The target is an ABC transporter ATPase from a Flavobacteriales bacterium.

Target sequence: MLVEFDILPNESRIWIYASEHRLTDKQQDYILNSIYDHLKGWKAHNVPLSAGVKIIENHFIIVALDESKNGASGCSIDTLQNKIQQIENKLSISLLNRLNIFCMVDDAIVCIPSNELRKNVTRNTLFYDITIKIKSQINSFLKPISDGWCAKLVD

Starting minibinder: SEREARREFLQEYLAKAEKRFAKRMRRARARKAAGESDDGEEEEREIRRRHERLRGIIQRHLALLQ

Computed backbone of the complex, before any changes:
Amino acid sequence: MLVEFDILPNESRIWIYASEHRLTDKQQDYILNSIYDHLKGWKAHNVPLSAGVKIIENHFIIVALDESKNGASGCSIDTLQNKIQQIENKLSISLLNRLNIFCMVDDAIVCIPSNELRKNVTRNTLFYDITIKIKSQINSFLKPISDGWCAKLVD
Amino acid sequence: SEREARREFLQEYLAKAEKRFAKRMRRARARKAAGESDDGEEEEREIRRRHERLRGIIQRHLALLQ
Repeated sequence: MLVEFDILPNESRIWIYASEHRLTDKQQDYILNSIYDHLKGWKAHNVPLSAGVKIIENHFIIVALDESKNGASGCSIDTLQNKIQQIENKLSISLLNRLNIFCMVDDAIVCIPSNELRKNVTRNTLFYDITIKIKSQINSFLKPISDGWCAKLVD
Repeated sequence: SEREARREFLQEYLAKAEKRFAKRMRRARARKAAGESDDGEEEEREIRRRHERLRGIIQRHLALLQ
């Protein structure tokens, strides 16, 4: 069941799919409509899942699920991932690579492989922590590397 | 607090970004005046567009920390 992202509870579970390249408006429209269609019929154990989606910063697709009435199953999570893979194939983009770090460099979002982080950034560089799991954690989505999981990679 | 520290960090980050914007804009205008720019008007528009995007990002995240 598709729900407006902004009305979902702060404890909603989230998944973040990050594009290596800045998404065009046309690509974002395609992605949102495709995910809207998926979420309209998204179920676990034949019961609707209350979920929404938004794209922020032209890079980050965030799906949120209110698990208070019906939580995701392994199968339902797999169908979401399959939808993301279909989008990747259709648009020839990468959304599922978890080894990339998204940093603010020279006033732009730059996608940096984790093994190249040390030579490209400092501890004070802002990055997007795509490992957050709960909607309320979006408050700390953008943080200095020193405050995040990847601080040890820059040491 | 951690929330306050992050807000102060972002405010300082934005202040530094304002200084970089002013510097880039001065340099672009100097290149245009010296005839060293292929399209000085477009260069200035792009510098302004990038800065406005960054400002919007930082201000949005600052609002989340209020």

Every structure and outcome here reflects how a prediction model sees the interface, and none is a lab measurement.

The first design makes F9D, R50Q, R60M and L65E in the binder, and predicted binding is greatly reduced. In the starting template, Phe9 on helix 1 rests against the target's Asn124, Leu126 and Pro144. On helix 2, Arg50 hydrogen-bonds to the backbone of target Asp106, and Arg60 forms a salt bridge with target Glu57. The variant cannot be placed reliably, so its contacts are unknown, but putting a carboxylate against a largely nonpolar patch while removing both arginines is plausibly costly. The template stays as it is.

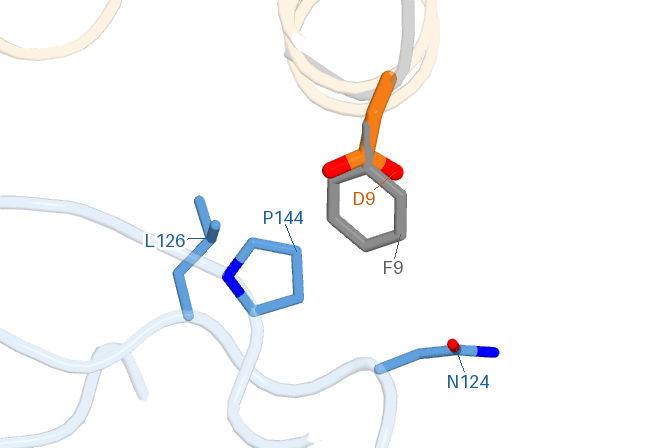
F9D overlaid on the template's pose, with the old side chain in gray, the new one in orange and target Asn124, Leu126 and Pro144 in blue. Dashes in these pictures mark polar contacts in a single prediction; the text follows the consensus of the predictions, so the two can differ.

With E2K, R6L and L54F, predicted affinity is much higher. Binder position 6 trades a salt bridge with target Asp147 for packing against target Ser140 and Lys143. The binder's Phe54 meets target Met104 and Asp107, as the leucine did, while its Lys2 has no lasting contact. Binder His61 also gains a hydrogen bond to target Tyr128. The new leucine and larger ring may seat the helices more snugly, although no mutation can be credited alone. All three carry forward into the new template.

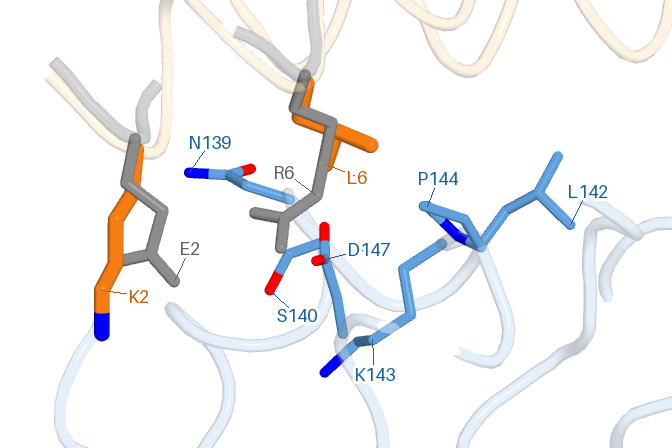
R6L and E2K, shown with target residues including Ser140, Lys143 and Asp147.

Combining F54V, I57Y, L64V and L65F is expected to reduce affinity sharply. No dependable pose emerges. In the template, binder Ile57 lies against target Glu57 and binder Leu64 against target Asn139. Shrinking positions 54 and 64 while enlarging 57 and 65 reshapes much of the binding face of helix 2, which may spoil its fit.

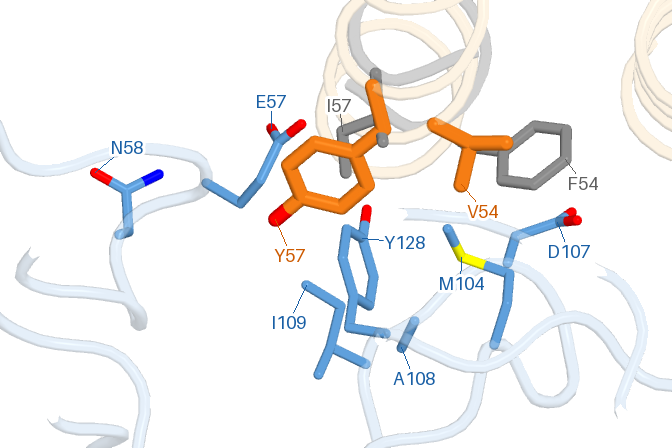
I57Y and F54V with target Glu57, Met104, Asp107 and Ile109.

The next design carries L6R, F54V and I58L, and its predicted affinity is lower than the template's. Binder Arg6 recovers the salt bridge to target Asp147 in place of the leucine's packing. The binder's Val54 still reaches target Met104 and Asp107, and position 58 only grazes the target with either side chain. However, the hydrogen bond from binder His61 to target Tyr128 disappears. That bond arrived along with Leu6 and Phe54, so it may depend on how they position the binder.

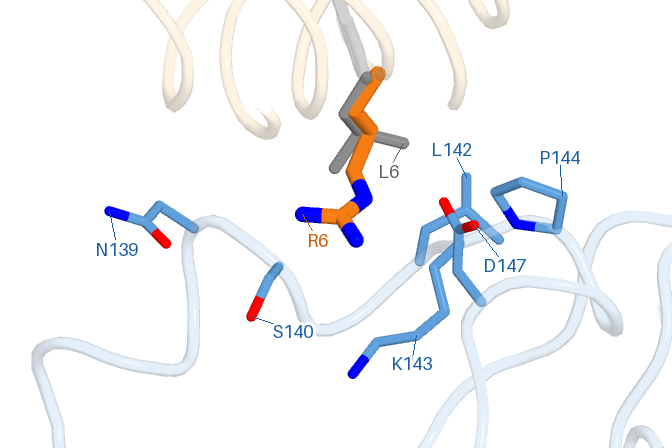
L6R beside target Ser140, Lys143 and Asp147.

L6R, Y13F, K16N and F54L together leave predicted binding much reduced. The model finds no convincing placement. The template's Tyr13 sits against target Met104 and Leu126, and phenylalanine keeps that ring but drops the hydroxyl. The polar tip could matter, though its loss is mixed here with changes to the packing at binder positions 6 and 54.

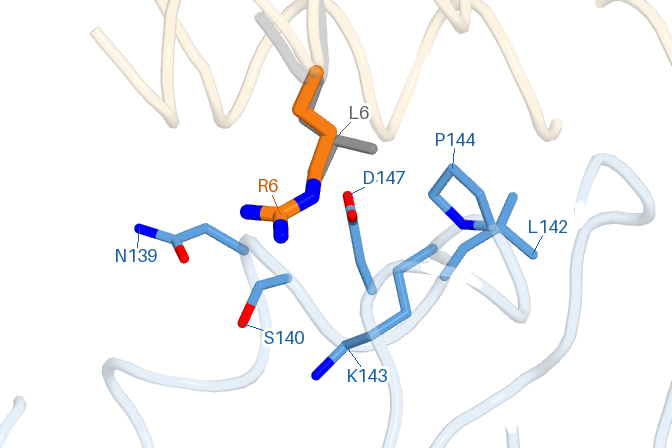
L6R and the target stretch around Asn139, Lys143 and Asp147.

For R20N, R24N, H61R and L64T, predicted affinity is far lower. In the template, Arg20 pairs with target Asp107, and Arg24 with both Asp106 and Asp107. Short, neutral asparagines cannot replace those salt bridges. The design also removes binder His61, which hydrogen-bonds to target Glu57 and Tyr128 and nestles against Tyr128 and Leu142. With no trustworthy pose, damage at both sites is only a likely explanation.

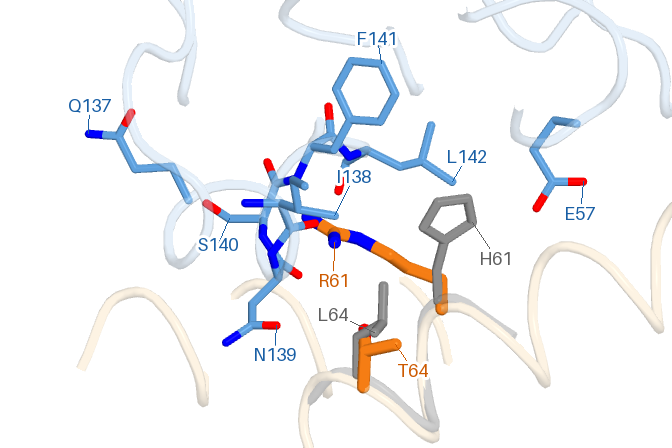
H61R and L64T superimposed on the template's pose, near target Glu57, Asn139 and Leu142.

I57K, R60K, H61R and L64P are expected to reduce affinity substantially. Positive side chains might seem well suited to the target's Glu57, yet the model cannot settle on a bound arrangement. The binder's Ile57 and His61 probably supply shapes that long, flexible cations do not, and proline at 64 may also distort the end of the helix.

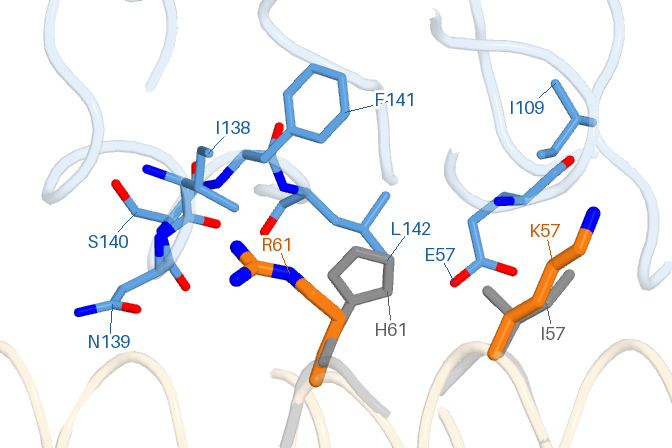
H61R and I57K laid over the template's pose, with target Glu57, Ile109 and Leu142.

A design with R3E, Y13F and I57D has much lower predicted affinity. Its placement is uncertain, but aspartate at binder position 57 would put a negative charge where isoleucine touches target Glu57, making repulsion a reasonable guess. The binder's Tyr13 hydroxyl is missing again too, while the replaced Arg3 only brushes target Asn139.

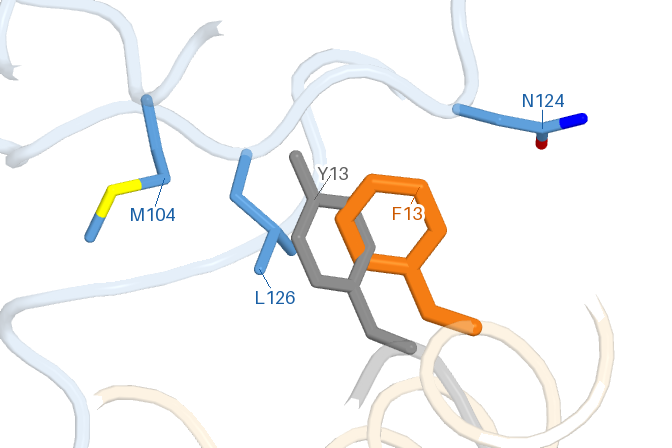
Y13F next to target Met104, Asn124 and Leu126.

With R20Q, R53P and L65M, predicted binding is strongly reduced. Binder Gln20 makes no stable contact, and Arg24 also lets go of target Asp107, so that aspartate loses both partners. Target Met104 now touches binder Ile57 instead of Tyr13, while binder Met65 stays marginal. Removing binder Arg53 relieves a like-charge pairing with target Arg22, but the lost salt bridges and a proline within helix 2 probably outweigh that.

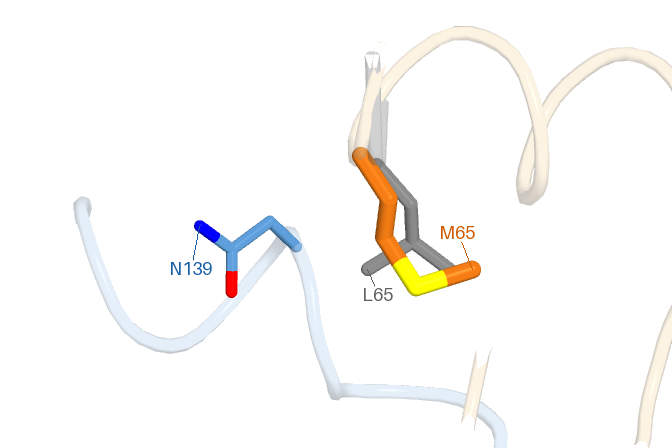
L65M alongside target Asn139.

Y13F, R53H, H61K and L64S give far lower predicted affinity. There is no reliable complex to inspect. Lysine is unlikely to reproduce the ring packing and hydrogen bonds of binder His61, and serine offers target Asn139 much less surface than leucine does. Either could contribute, as could the changes at 13 and 53.

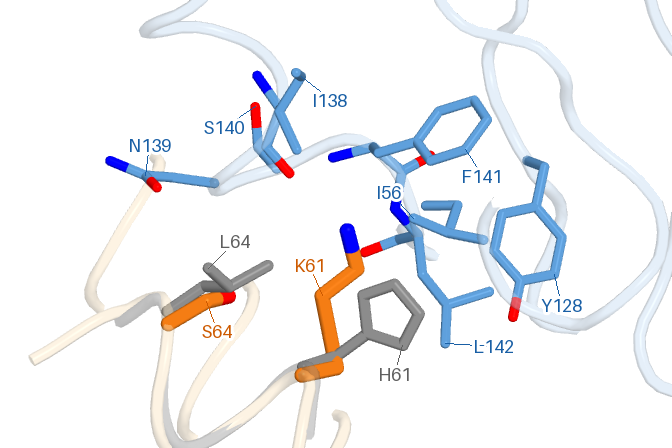
H61K and L64S placed on the template's pose, among target Tyr128, Asn139 and Leu142.

When A5E, F54L, I57P and H61F are introduced, predicted binding is reduced. Binder Phe61 lies along target Asn139, Ser140, Phe141 and Leu142, but cannot make the histidine's hydrogen bonds. Target Met104 loses contact with binder positions 13 and 54, and the binder's Arg20 salt bridge goes too. Binder Pro57 still touches target Glu57, and binder Glu5 stays out of the interface. A neutral ring at 61 thus seems compatible with docking, though this combination does not displace the template.

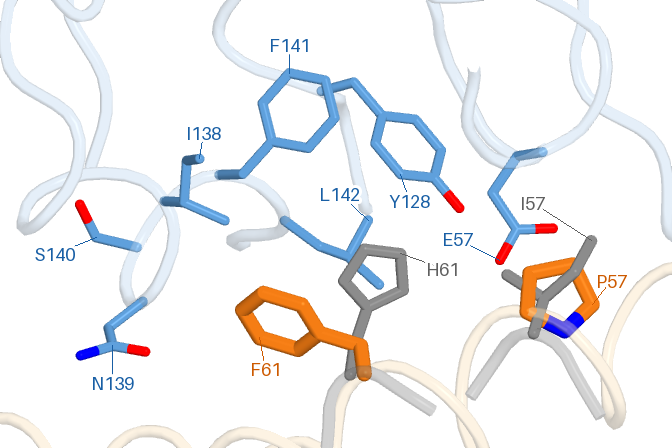
H61F and I57P with target Glu57, Tyr128, Phe141 and Leu142.

The set L6R, F54V and H61R is expected to reduce affinity greatly. The earlier design with L6R, F54V and I58L keeps a defined pose and suffers less, whereas this one has no clear pose. Since binder position 58 is peripheral, the comparison points toward H61R. Arginine may be too long, or too strongly charged, for the spot beside target Tyr128 and Leu142.

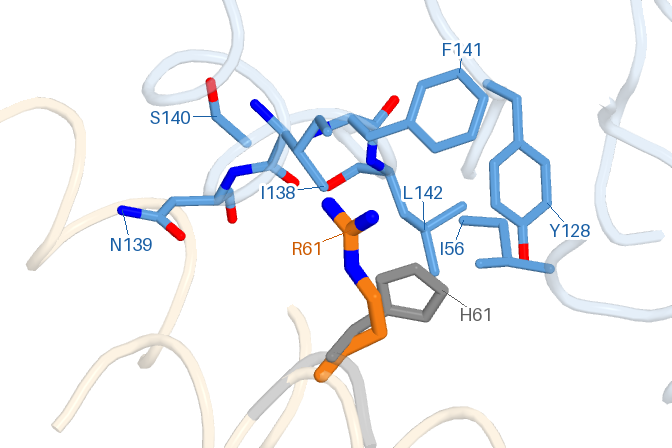
H61R overlaid on the template's pose, by target Tyr128, Phe141 and Leu142.

Next come L10N, R20L, R50T and L65F, and predicted affinity is much lower. The template's Leu10 makes a hydrophobic contact with target Leu126, and its Arg20 an ionic one with target Asp107. The mutations turn the first polar and the second nonpolar. That double mismatch could explain why the model cannot dock the variant with confidence.

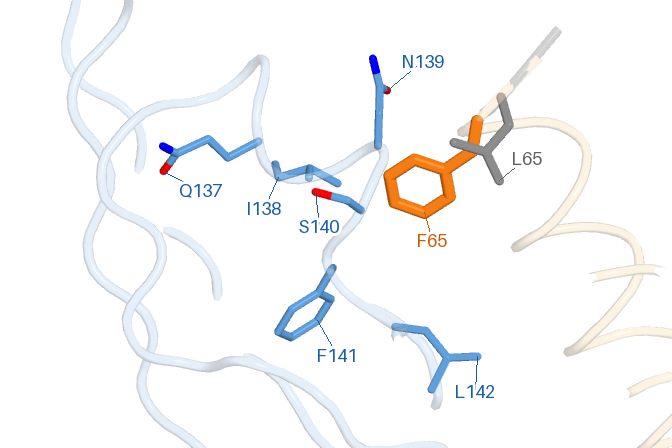
L65F mapped onto the template's pose, near target Ile138, Asn139 and Ser140.

L6Y, R60E, L64Q and L65F leave predicted binding sharply reduced. The charge reversal at binder position 60 is an obvious suspect, since it replaces the salt-bridge partner of target Glu57 with another acid. The pose is unresolved, however, so the effects of the bulkier rings and the loss of binder Leu64 cannot be separated from it.

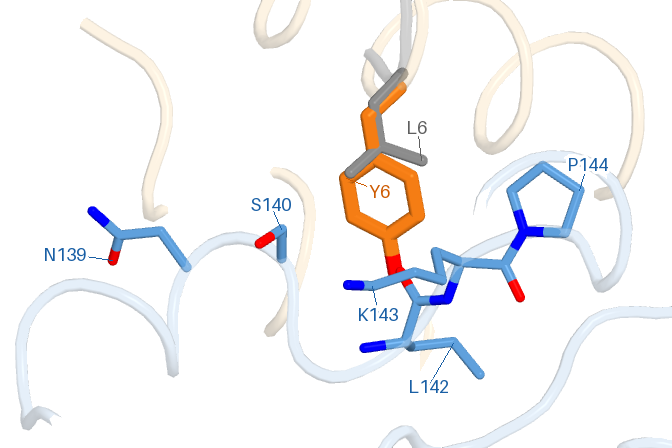
L6Y superimposed on the template's pose, with target Ser140, Lys143 and Pro144.

For L6S, A17R and L64D, predicted affinity is far below the template's. The binder loses the leucines that cover target Asn139, Ser140 and Lys143, and no credible pose remains. Small polar replacements probably leave that stretch poorly packed, while arginine at binder position 17 may crowd the space near target Asp107 despite its complementary charge.

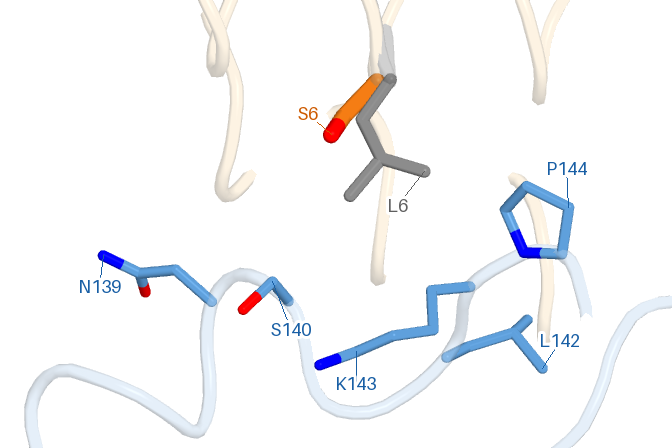
L6S laid onto the template's pose, beside target Asn139, Ser140 and Lys143.

The combination L6R, K16N, R24W and F54A is expected to enhance affinity. Binder Trp24 lies against target Asp106 and Asp107, replacing salt bridges with packing. Binder Ala54 keeps contact with target Asp107 but gives up Met104. The same aspartate now accepts a hydrogen bond from binder Tyr13 and packs against binder Arg50, which suggests that a large ring at 24 and a small residue at 54 let the target loop settle differently. Binder Arg6 touches target Lys143 and pairs with Asp147, while binder Asn16 has no steady partner. The gain comes even though binder His61 loses its hydrogen bonds, and no single mutation is isolated. This design becomes the template.

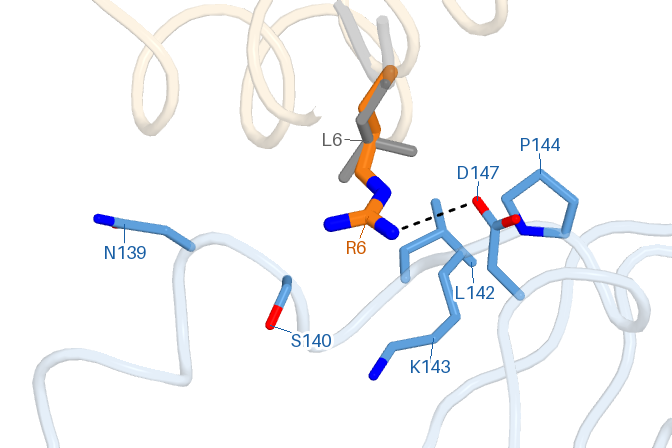
L6R with target Lys143, Pro144 and Asp147.

Applying R6L, R27E and A54F gives lower predicted affinity. Binder Leu6 and Phe54 resume their earlier contacts, and His61 regains its hydrogen bonds to target Glu57 and Tyr128. In exchange, the salt bridge to target Asp147 is gone, binder Tyr13 loses its bond to target Asp107, and binder Tyr13 and Ile57 both leave target Met104. The value of Leu6 and Phe54 therefore seems to depend on their surroundings, perhaps on Trp24. Binder Glu27 makes no steady contact, but an effect of its charge cannot be excluded.

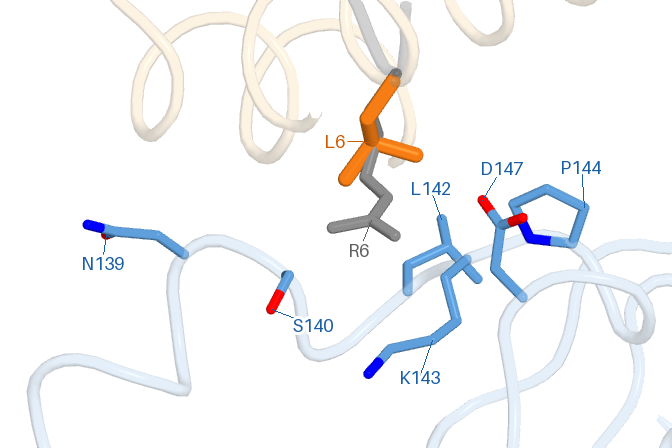
R6L near target Ser140, Lys143 and Asp147.

The best design overall is the template that introduced Trp24. It differs from the start by E2K, K16N, R24W and L54A, with much higher predicted affinity and a confidently modelled interface.

Final sequence: SKREARREFLQEYLANAEKRFAKWMRRARARKAAGESDDGEEEEREIRRRHERARGIIQRHLALLQ

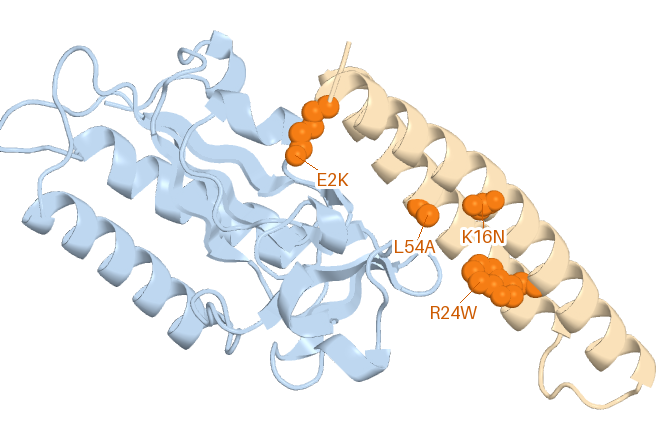
The whole final complex, with the target in pale blue, the binder in pale orange and side chains that differ from the start as orange spheres.

For this target, the predictions favor a binder that covers the nonpolar surface at Leu126 and Met104 and surrounds the Asp106–Asp107 loop. On binder helix 1, that means hydrophobic Phe9 and Leu10, a tyrosine at 13 offering both ring and hydroxyl, and arginine at 20 for target Asp107. Binder positions 6, 24 and 54 are best chosen together: Leu6 and Phe54 do well alongside Arg24, but the best design combines Arg6, Trp24 and Ala54. On helix 2, the favored residues are isoleucine at 57, arginine at 60 for target Glu57, a compact histidine at 61 against target Leu142, and leucine at 64 against target Ile138 and Asn139.

The predictions disfavor binders with acids facing target Glu57, polar replacements at 9, 10 or 64, long cations at 61, no arginine at 20, or prolines in helix 2. Because the mutations all come in groups, these are trends across designs rather than isolated effects.